# Editing a minibinder against a MarR family regulator

The target is a MarR family DNA-binding transcriptional regulator from Micromonosporaceae.

Target sequence: MEGTETAERARLRRDLVDLLNTYSSEAQHIGHAFANQHRLHATDMHALLAVMHAERRGEPLTPGRLGEAIGLTSGATTALIDRLERGGHLRRSRESADRRVVHLRYADAGMALALAFFTPLAPRTDEVMAQFGVDELHTIEKFLQGMIGALTAYRDELRQS

Starting binder: DLEERLREMLKELEEMMEELMREFRDGKGDDDESSFMALVMMQFIKIFMPMIREELERLEREQ

Predicted starting complex, target first:
Amino acid sequence: MEGTETAERARLRRDLVDLLNTYSSEAQHIGHAFANQHRLHATDMHALLAVMHAERRGEPLTPGRLGEAIGLTSGATTALIDRLERGGHLRRSRESADRRVVHLRYADAGMALALAFFTPLAPRTDEVMAQFGVDELHTIEKFLQGMIGALTAYRDELRQS
Amino acid sequence: DLEERLREMLKELEEMMEELMREFRDGKGDDDESSFMALVMMQFIKIFMPMIREELERLEREQ
């Protein structure tokens, strides 16, 4: 009896760790699938976030300001903007009294593509979570918080060495 | 320094995510386009943060 319970606990411990690693890998694959499907590199994602963030703050970026924000030369920034505009992710807008001033905004086509890709994820994960009671979900939350905390603490120790 | 810039980007993304989550919690639904943009931003942050962490780990291994 006790030896069987100890063996099952050891198996569950291994299985839970393996499942967490698999979950992390699958989440990364979904993100890479979106980026690959739309030919978006990490720098493109950074630029789009910077443009969207500035737009929401009411201070749309110029190309020069975008280049400063993401650490690129003016030539590299222009090439990035051209690529993102061709992909339907950005648009140039002339909103200033000086018509030579160009601002960058997130394009409606890019927003529609992102929404269509990510919106179906929520109901799928909601169906999984609907199989659990509230007390069970609290237990899962406690477990995940504990595991994340252990990893964070170890990373902090490694940085101090 | 690339490593330092990547760490600064992670911190910026975390602050961005907190801001976006606070706005939804406060019920700011005055502009449908703004709400959709916030949702897209949160998804992009979820994609981008692991990419940055993976690149940081790669750079640390190469040193």
């Amino acid at each position: 009896m006790e030896g069987t319970e100890t063996a099952e606990r050891a198996r569950l411990r291994r299985d839970l760790v393996d499942l967490l690693n698999t979950y992390s890998s699958e989440a990364q694959h979904i993100g890479h699938a979106f980026a690959n499907q739309h030919r978006l590199h990490a720098t493109d994602m950074h630029a789009l976030l910077a443009v969207m963030h500035a737009e929401r703050r009411g201070e749309p970026l110029t190309p020069g300001r975008l280049g400063e924000a993401i650490g690129l030369t003016s030539g590299a920034t222009t090439a990035l903007i051209d690529r993102l505009e061709r992909g339907g992710h950005l648009r140039r807008s002339r909103e200033s009294a000086d018509r030579r001033v160009v601002h960058l905004r997130y394009a409606d086509a890019g927003m529609a593509l992102a929404l269509a890709f990510f919106t179906p994820l929520a109901p799928r994960t909601d169906e999984v979570m609907a199989q659990f009671g509230v007390d069970e979900l609290h237990t899962i939350e406690k477990f995940l918080q504990g595991m994340i905390g252990a990893l964070t603490a170890y990373r902090d120790e490694l940085r101090q060495s | 320094d690339l490593e330092e810039r990547l760490r600064e980007m992670l911190k910026e993304l975390e602050e961005m995510m907190e801001e976006l989550m606070r706005e939804f919690r406060d019920g700011k639904g005055d502009d449908d386009e703004s709400s959709f943009m916030a949702l897209v931003m949160m998804q992009f942050i979820k994609i981008f943060m692991p990419m940055i962490r993976e690149e940081l780990e790669r750079l640390e291994r190469e040193q």

All structures and binding outcomes here are computed predictions, not measurements.

1. The binder takes E to K at position 19 and F to P at position 44. Judged against the starting design, the pair confers greatly diminished predicted binding and is dropped. No reliable complex emerges. Binder E19 only grazes target H53, but F44 nestles among target F34, M45, L48, L49, M52, Y106 and A114. Proline probably empties that pocket and distorts helix 2, although its effect is not isolated.

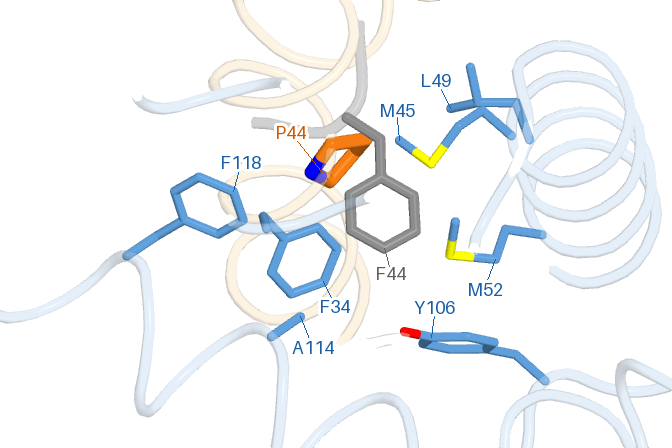
F to P at position 44 on the earlier pose, with the old side chain gray, the new one orange, and target F34, M45, L49, M52, Y106, A114 and F118 blue. Only one of the repeated predictions is pictured each time, with dashes for its possible hydrogen bonds; the description keeps to bonds found in a majority of the models.

2. In the variant with K to R at position 11 and F to Y at position 48, the binder's predicted hold is stronger, making this the current lead. Position 11 makes no lasting contact either way, and both rings at 48 lie against target A42, M45, H46 and L49. These unchanged contacts do not explain the gain.

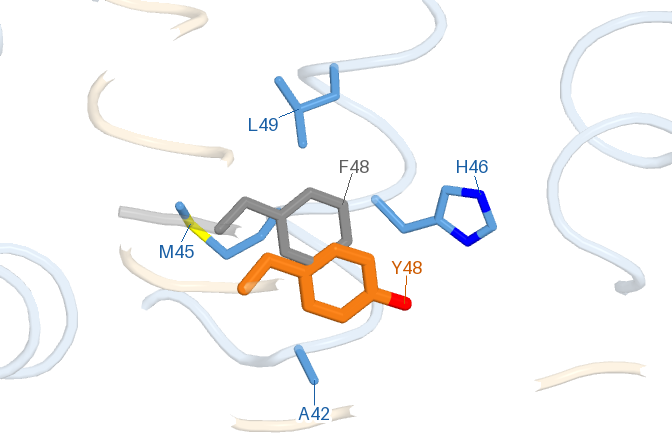
F to Y at position 48, with target A42, M45, H46 and L49.

3. In terms of predicted binding, M to L at position 9 makes the binder superior to the current lead, and the edit is kept. Both side chains reach from helix 1 to target H46, while binder E14 loses a salt bridge to target R155. Perhaps the less flexible leucine is cheaper to hold in place.

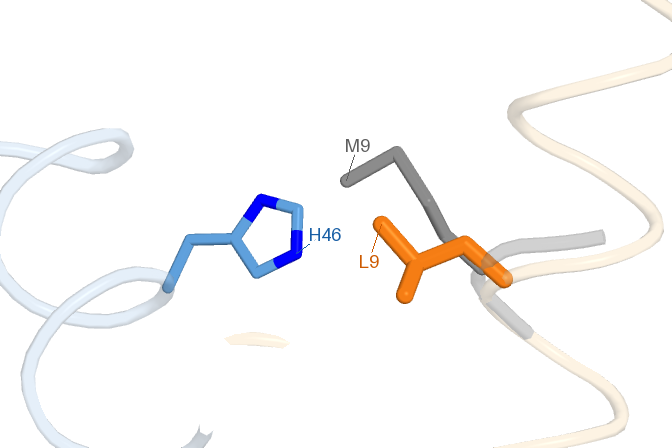
M to L at position 9, with target H46.

4. Judged against the current lead, S to Y at position 34 with Q to F at position 43 confers much poorer modelled binding. Binder S34's hydrogen bonds to target R56 disappear. The new F43 touches target F34 as well as F118, but binder V40 loses target Y106 and L115, and binder I47 loses target F34. Either edit could be unseating helix 2.

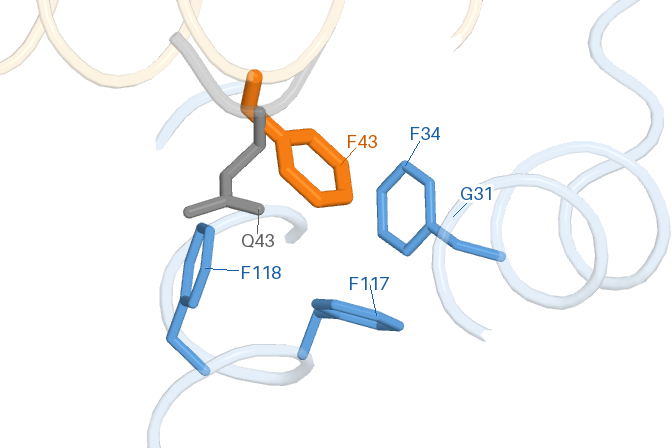
Q to F at position 43, with target G31, F34, F117 and F118.

5. With L to E at position 13 and E to P at position 18, the expected hold is far weaker, and the binder cannot be placed with confidence. Beforehand, L13 brushes target L49 and E18 forms a salt bridge with target R155. A charge at a hydrophobic position or a proline within helix 1 could each disturb the fold.

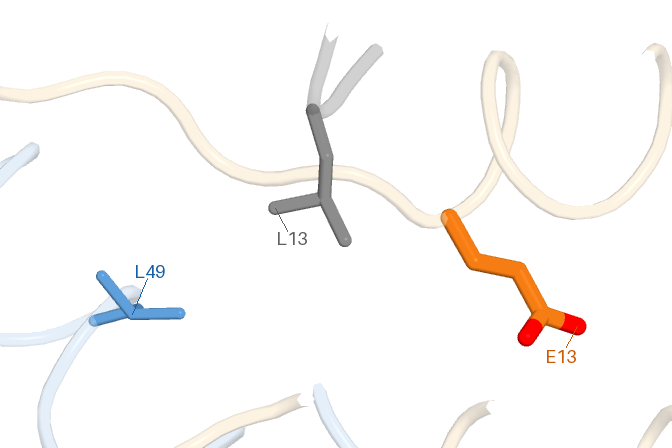
L to E at position 13 on the earlier pose, with target L49.

6. For predicted binding, Q to A at position 43 leaves the binder far inferior to the current lead. Alanine still touches target F118, and binder L20 even gains contact with target R56. The contacts offer no clear cause, though the short side chain may cover less of F118's ring.

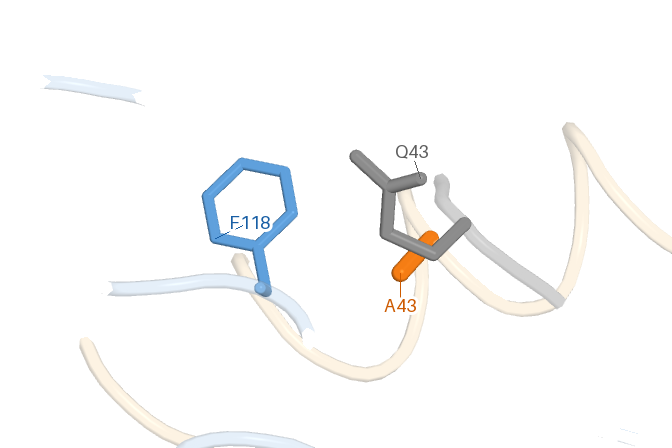
Q to A at position 43, with target F118.

7. This step combines E to D at position 14 with Q to E at position 43. Computed binding is essentially unchanged, so the current lead stays. The salt bridge from position 14 shifts from target R159 to R155, and binder E43 still rests on target F118. Keeping the charge at 14 and the shape at 43 may be enough.

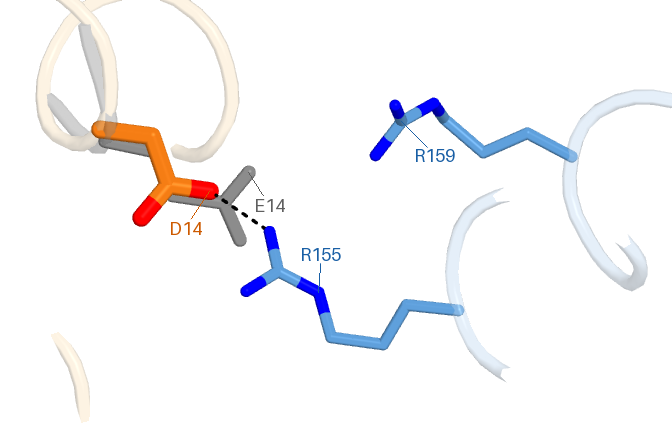
E to D at position 14, with target R155 and R159.

8. In the variant with M to K at position 16 and M to Y at position 41, the predicted hold is much weaker, with no dependable binding arrangement. In the current lead, M16 meets target H53, and M41 lies among target L49, M52, H53 and R56. Tyrosine may crowd that space, or lysine may sit poorly near the target's arginine.

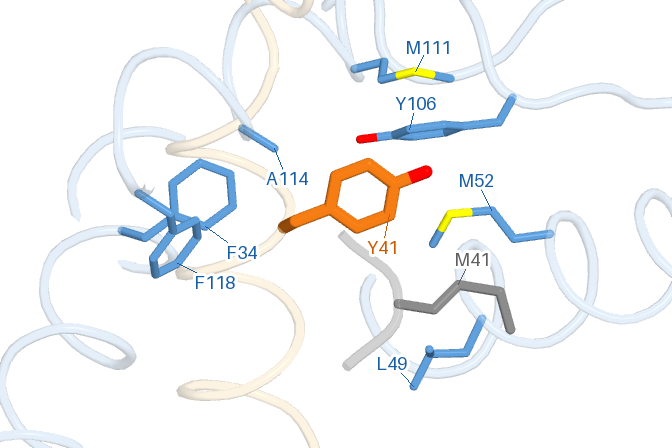
M to Y at position 41 on the earlier pose, with target F34, L49, M52, Y106, M111, A114 and F118.

9. In modelled binding, E to K at position 23 plus Q to L at position 43 puts the binder far below the current lead, and its placement becomes uncertain. Binder E23 pairs with target R56, so reversing its charge plausibly turns attraction into repulsion. Leucine also removes the polar group beside target F118.

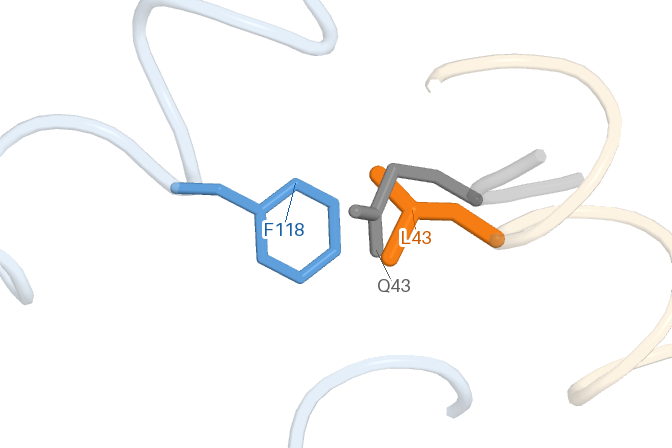
Q to L at position 43, with target F118.

10. Against the current lead, E to Y at position 14 with Q to Y at position 43 confers sharply diminished predicted binding and yields no trustworthy complex. Tyrosine cannot reproduce binder E14's salt bridge to target R159, and it may be too bulky beside target F118.

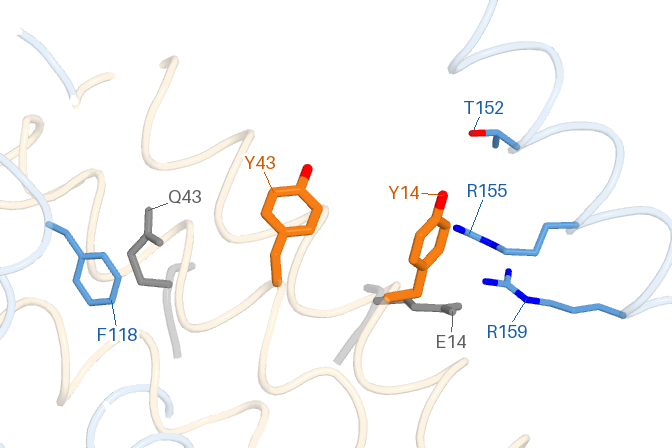
Q to Y at position 43 and E to Y at position 14 on the earlier pose, with target F118, T152, R155 and R159.

11. With M to I at position 37, the binder's computed hold is far weaker. Methionine touches target M52, R56 and M111. Isoleucine loses M52, although binder V40 picks up target M111. A side chain that branches close to the backbone apparently lacks the reach needed here.

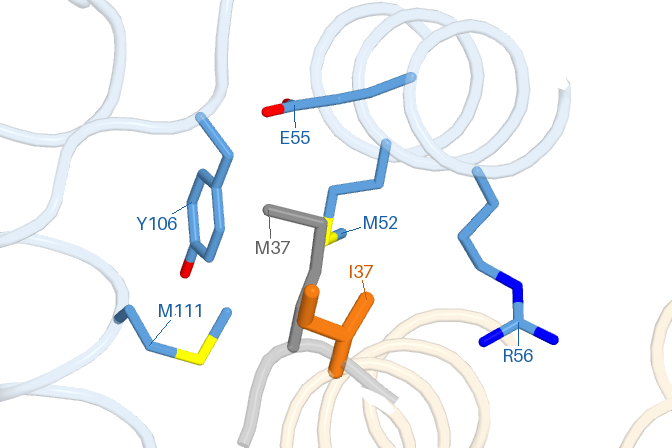
M to I at position 37, with target M52, E55, R56, Y106 and M111.

12. V to A at position 40 is expected to make the binder far inferior to the current lead, and no convincing bound structure results. Valine fits among target M52, Y106, A114 and L115. Trimming it likely leaves a gap in the hydrophobic center of the interface.

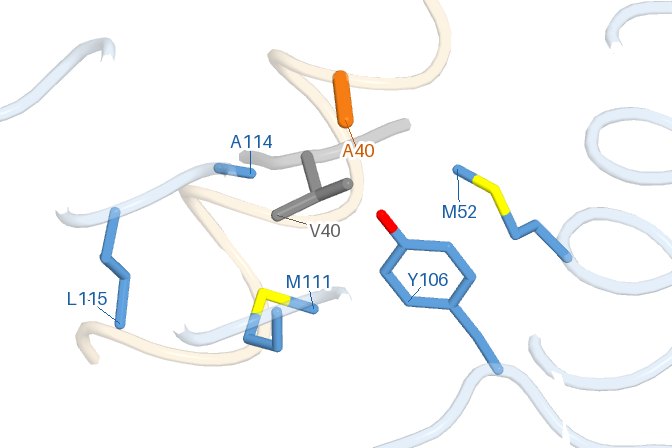
V to A at position 40, with target M52, Y106, M111, A114 and L115.

13. Compared with the current lead, F to M at position 44 confers greatly reduced predicted binding. Methionine retains target M45, L48, L49 and M52 but misses F34, Y106 and A114. Binder V40 and P50 also part from target L115 and Q28, respectively. Hydrophobicity alone seems insufficient without the ring's shape.

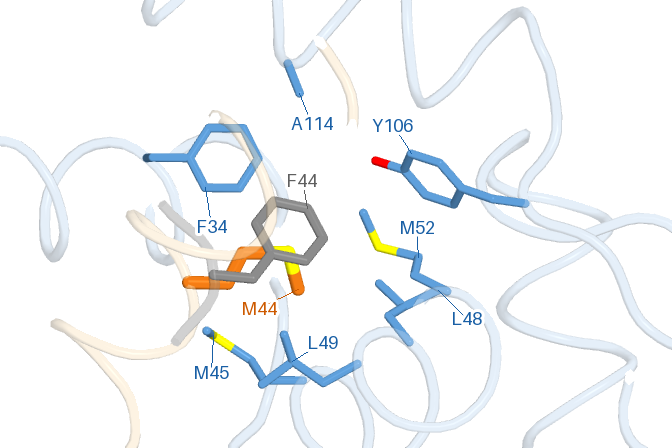
F to M at position 44, with target F34, M45, L48, L49, M52, Y106 and A114.

14. In the variant with I to N at position 47 and M to E at position 51, the modelled hold is much weaker, and the docking is unresolved. Originally, I47 covers target G31, F34 and M45, and M51 covers target A42. Polar replacements would probably shed water there without finding partners to compensate.

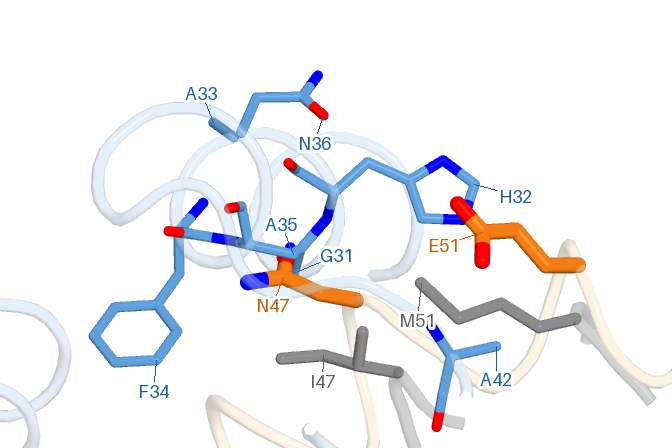
I to N at position 47 and M to E at position 51 on the earlier pose, with target G31, H32, A33, F34, A35, N36 and A42.

15. For predicted binding, E to Y at position 33 with A to Q at position 38 leaves the binder far behind the current lead. Unlike E33, Y33 engages the target, hydrogen bonding to E55 and touching M111. Position 38 skims target R56 either way, while binder I47 loses target F34. The added contacts may come at the cost of helix 2's fit farther along.

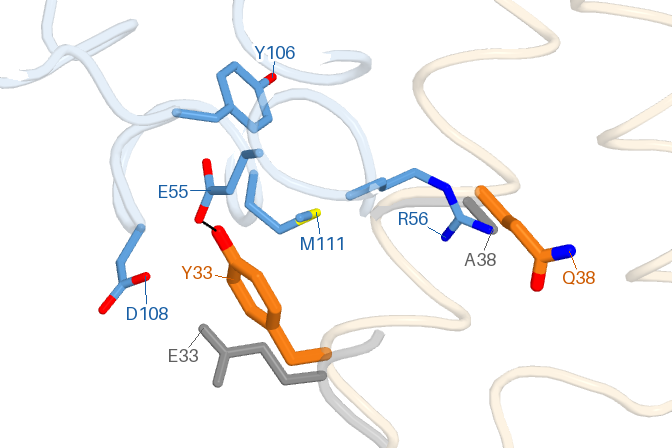
E to Y at position 33 and A to Q at position 38, with target E55, R56, Y106, D108 and M111.

16. Judged against the current lead, M to F at position 37 with M to E at position 41 confers improved predicted binding, and both edits carry forward. F37 keeps target M52, R56 and M111 and adds E55 and Y106. E41 gives up target L49 and H53, keeps M52 and forms a salt bridge with R56. Binder S34 loses its hydrogen bonds to that arginine, while binder E14, L20 and V40 gain target R155, R56 and M111, respectively. Broader packing and charge pairing could both contribute, but neither edit is tested alone.

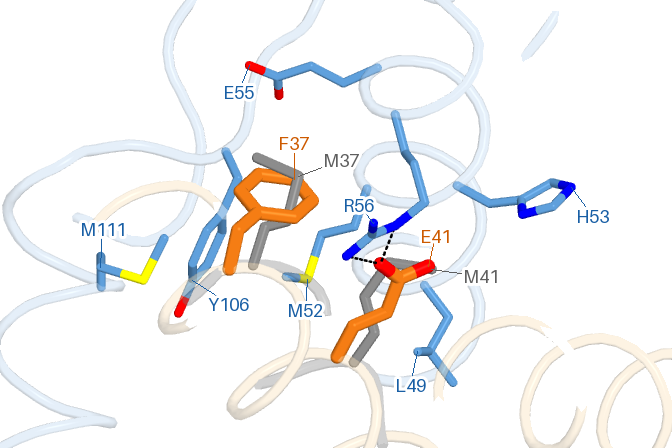
M to F at position 37 and M to E at position 41, with target L49, M52, H53, E55, R56, Y106 and M111.

17. With F to W at position 44 and M to E at position 51, the predicted hold is far weaker, and no credible complex forms. Tryptophan may overfill the pocket that binder F44 occupies, while glutamate puts a charge where binder M51 meets target A42 and M45. Either could account for the loss.

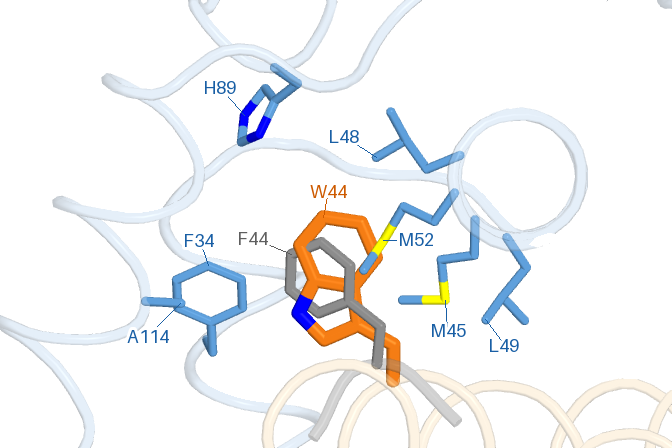
F to W at position 44, with target F34, M45, L48, L49, M52, H89 and A114.

The best design comes from step 16. It carries L9, R11, F37, E41 and Y48, has a confidently modelled interface, and is predicted to bind far better than the start.

Final binder: DLEERLRELLRELEEMMEELMREFRDGKGDDDESSFFALVEMQFIKIYMPMIREELERLEREQ

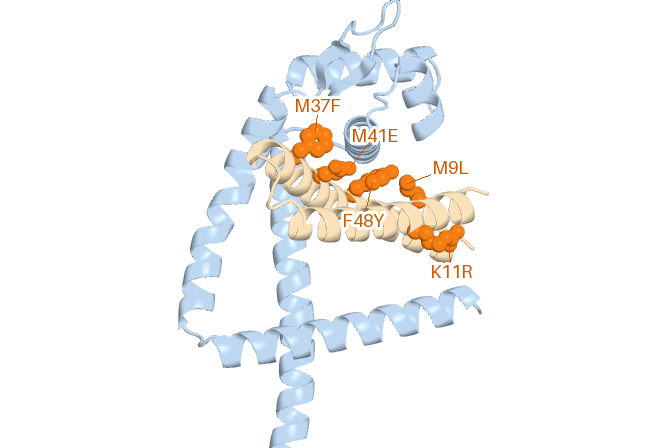
The final complex, with the target pale blue, the binder pale orange and side chains that differ from the start as orange spheres.

The predictions favor a closely fitted hydrophobic face on binder helix 2. Single edits support phenylalanine at 44, valine at 40 and a long reach at 37, where phenylalanine does well alongside E41. Binder I47, Y48 and M51 extend that face, with Y48 also hydrogen bonding to target H46 in the final model. Position 43 seems to prefer glutamine or the similarly shaped glutamate beside target F118.

Around this core, the models favor leucine at binder position 9 and acidic side chains facing target arginines: E23 and E41 toward R56, and position 14 toward R155 or R159. They argue against alanine at 40 or 43, isoleucine at 37 and methionine at 44. Helix prolines, larger or more hydrophobic residues at 43, tryptophan at 44, lysine at 23 and polar residues at 47 and 51 also look worth avoiding, though that evidence comes only from paired edits.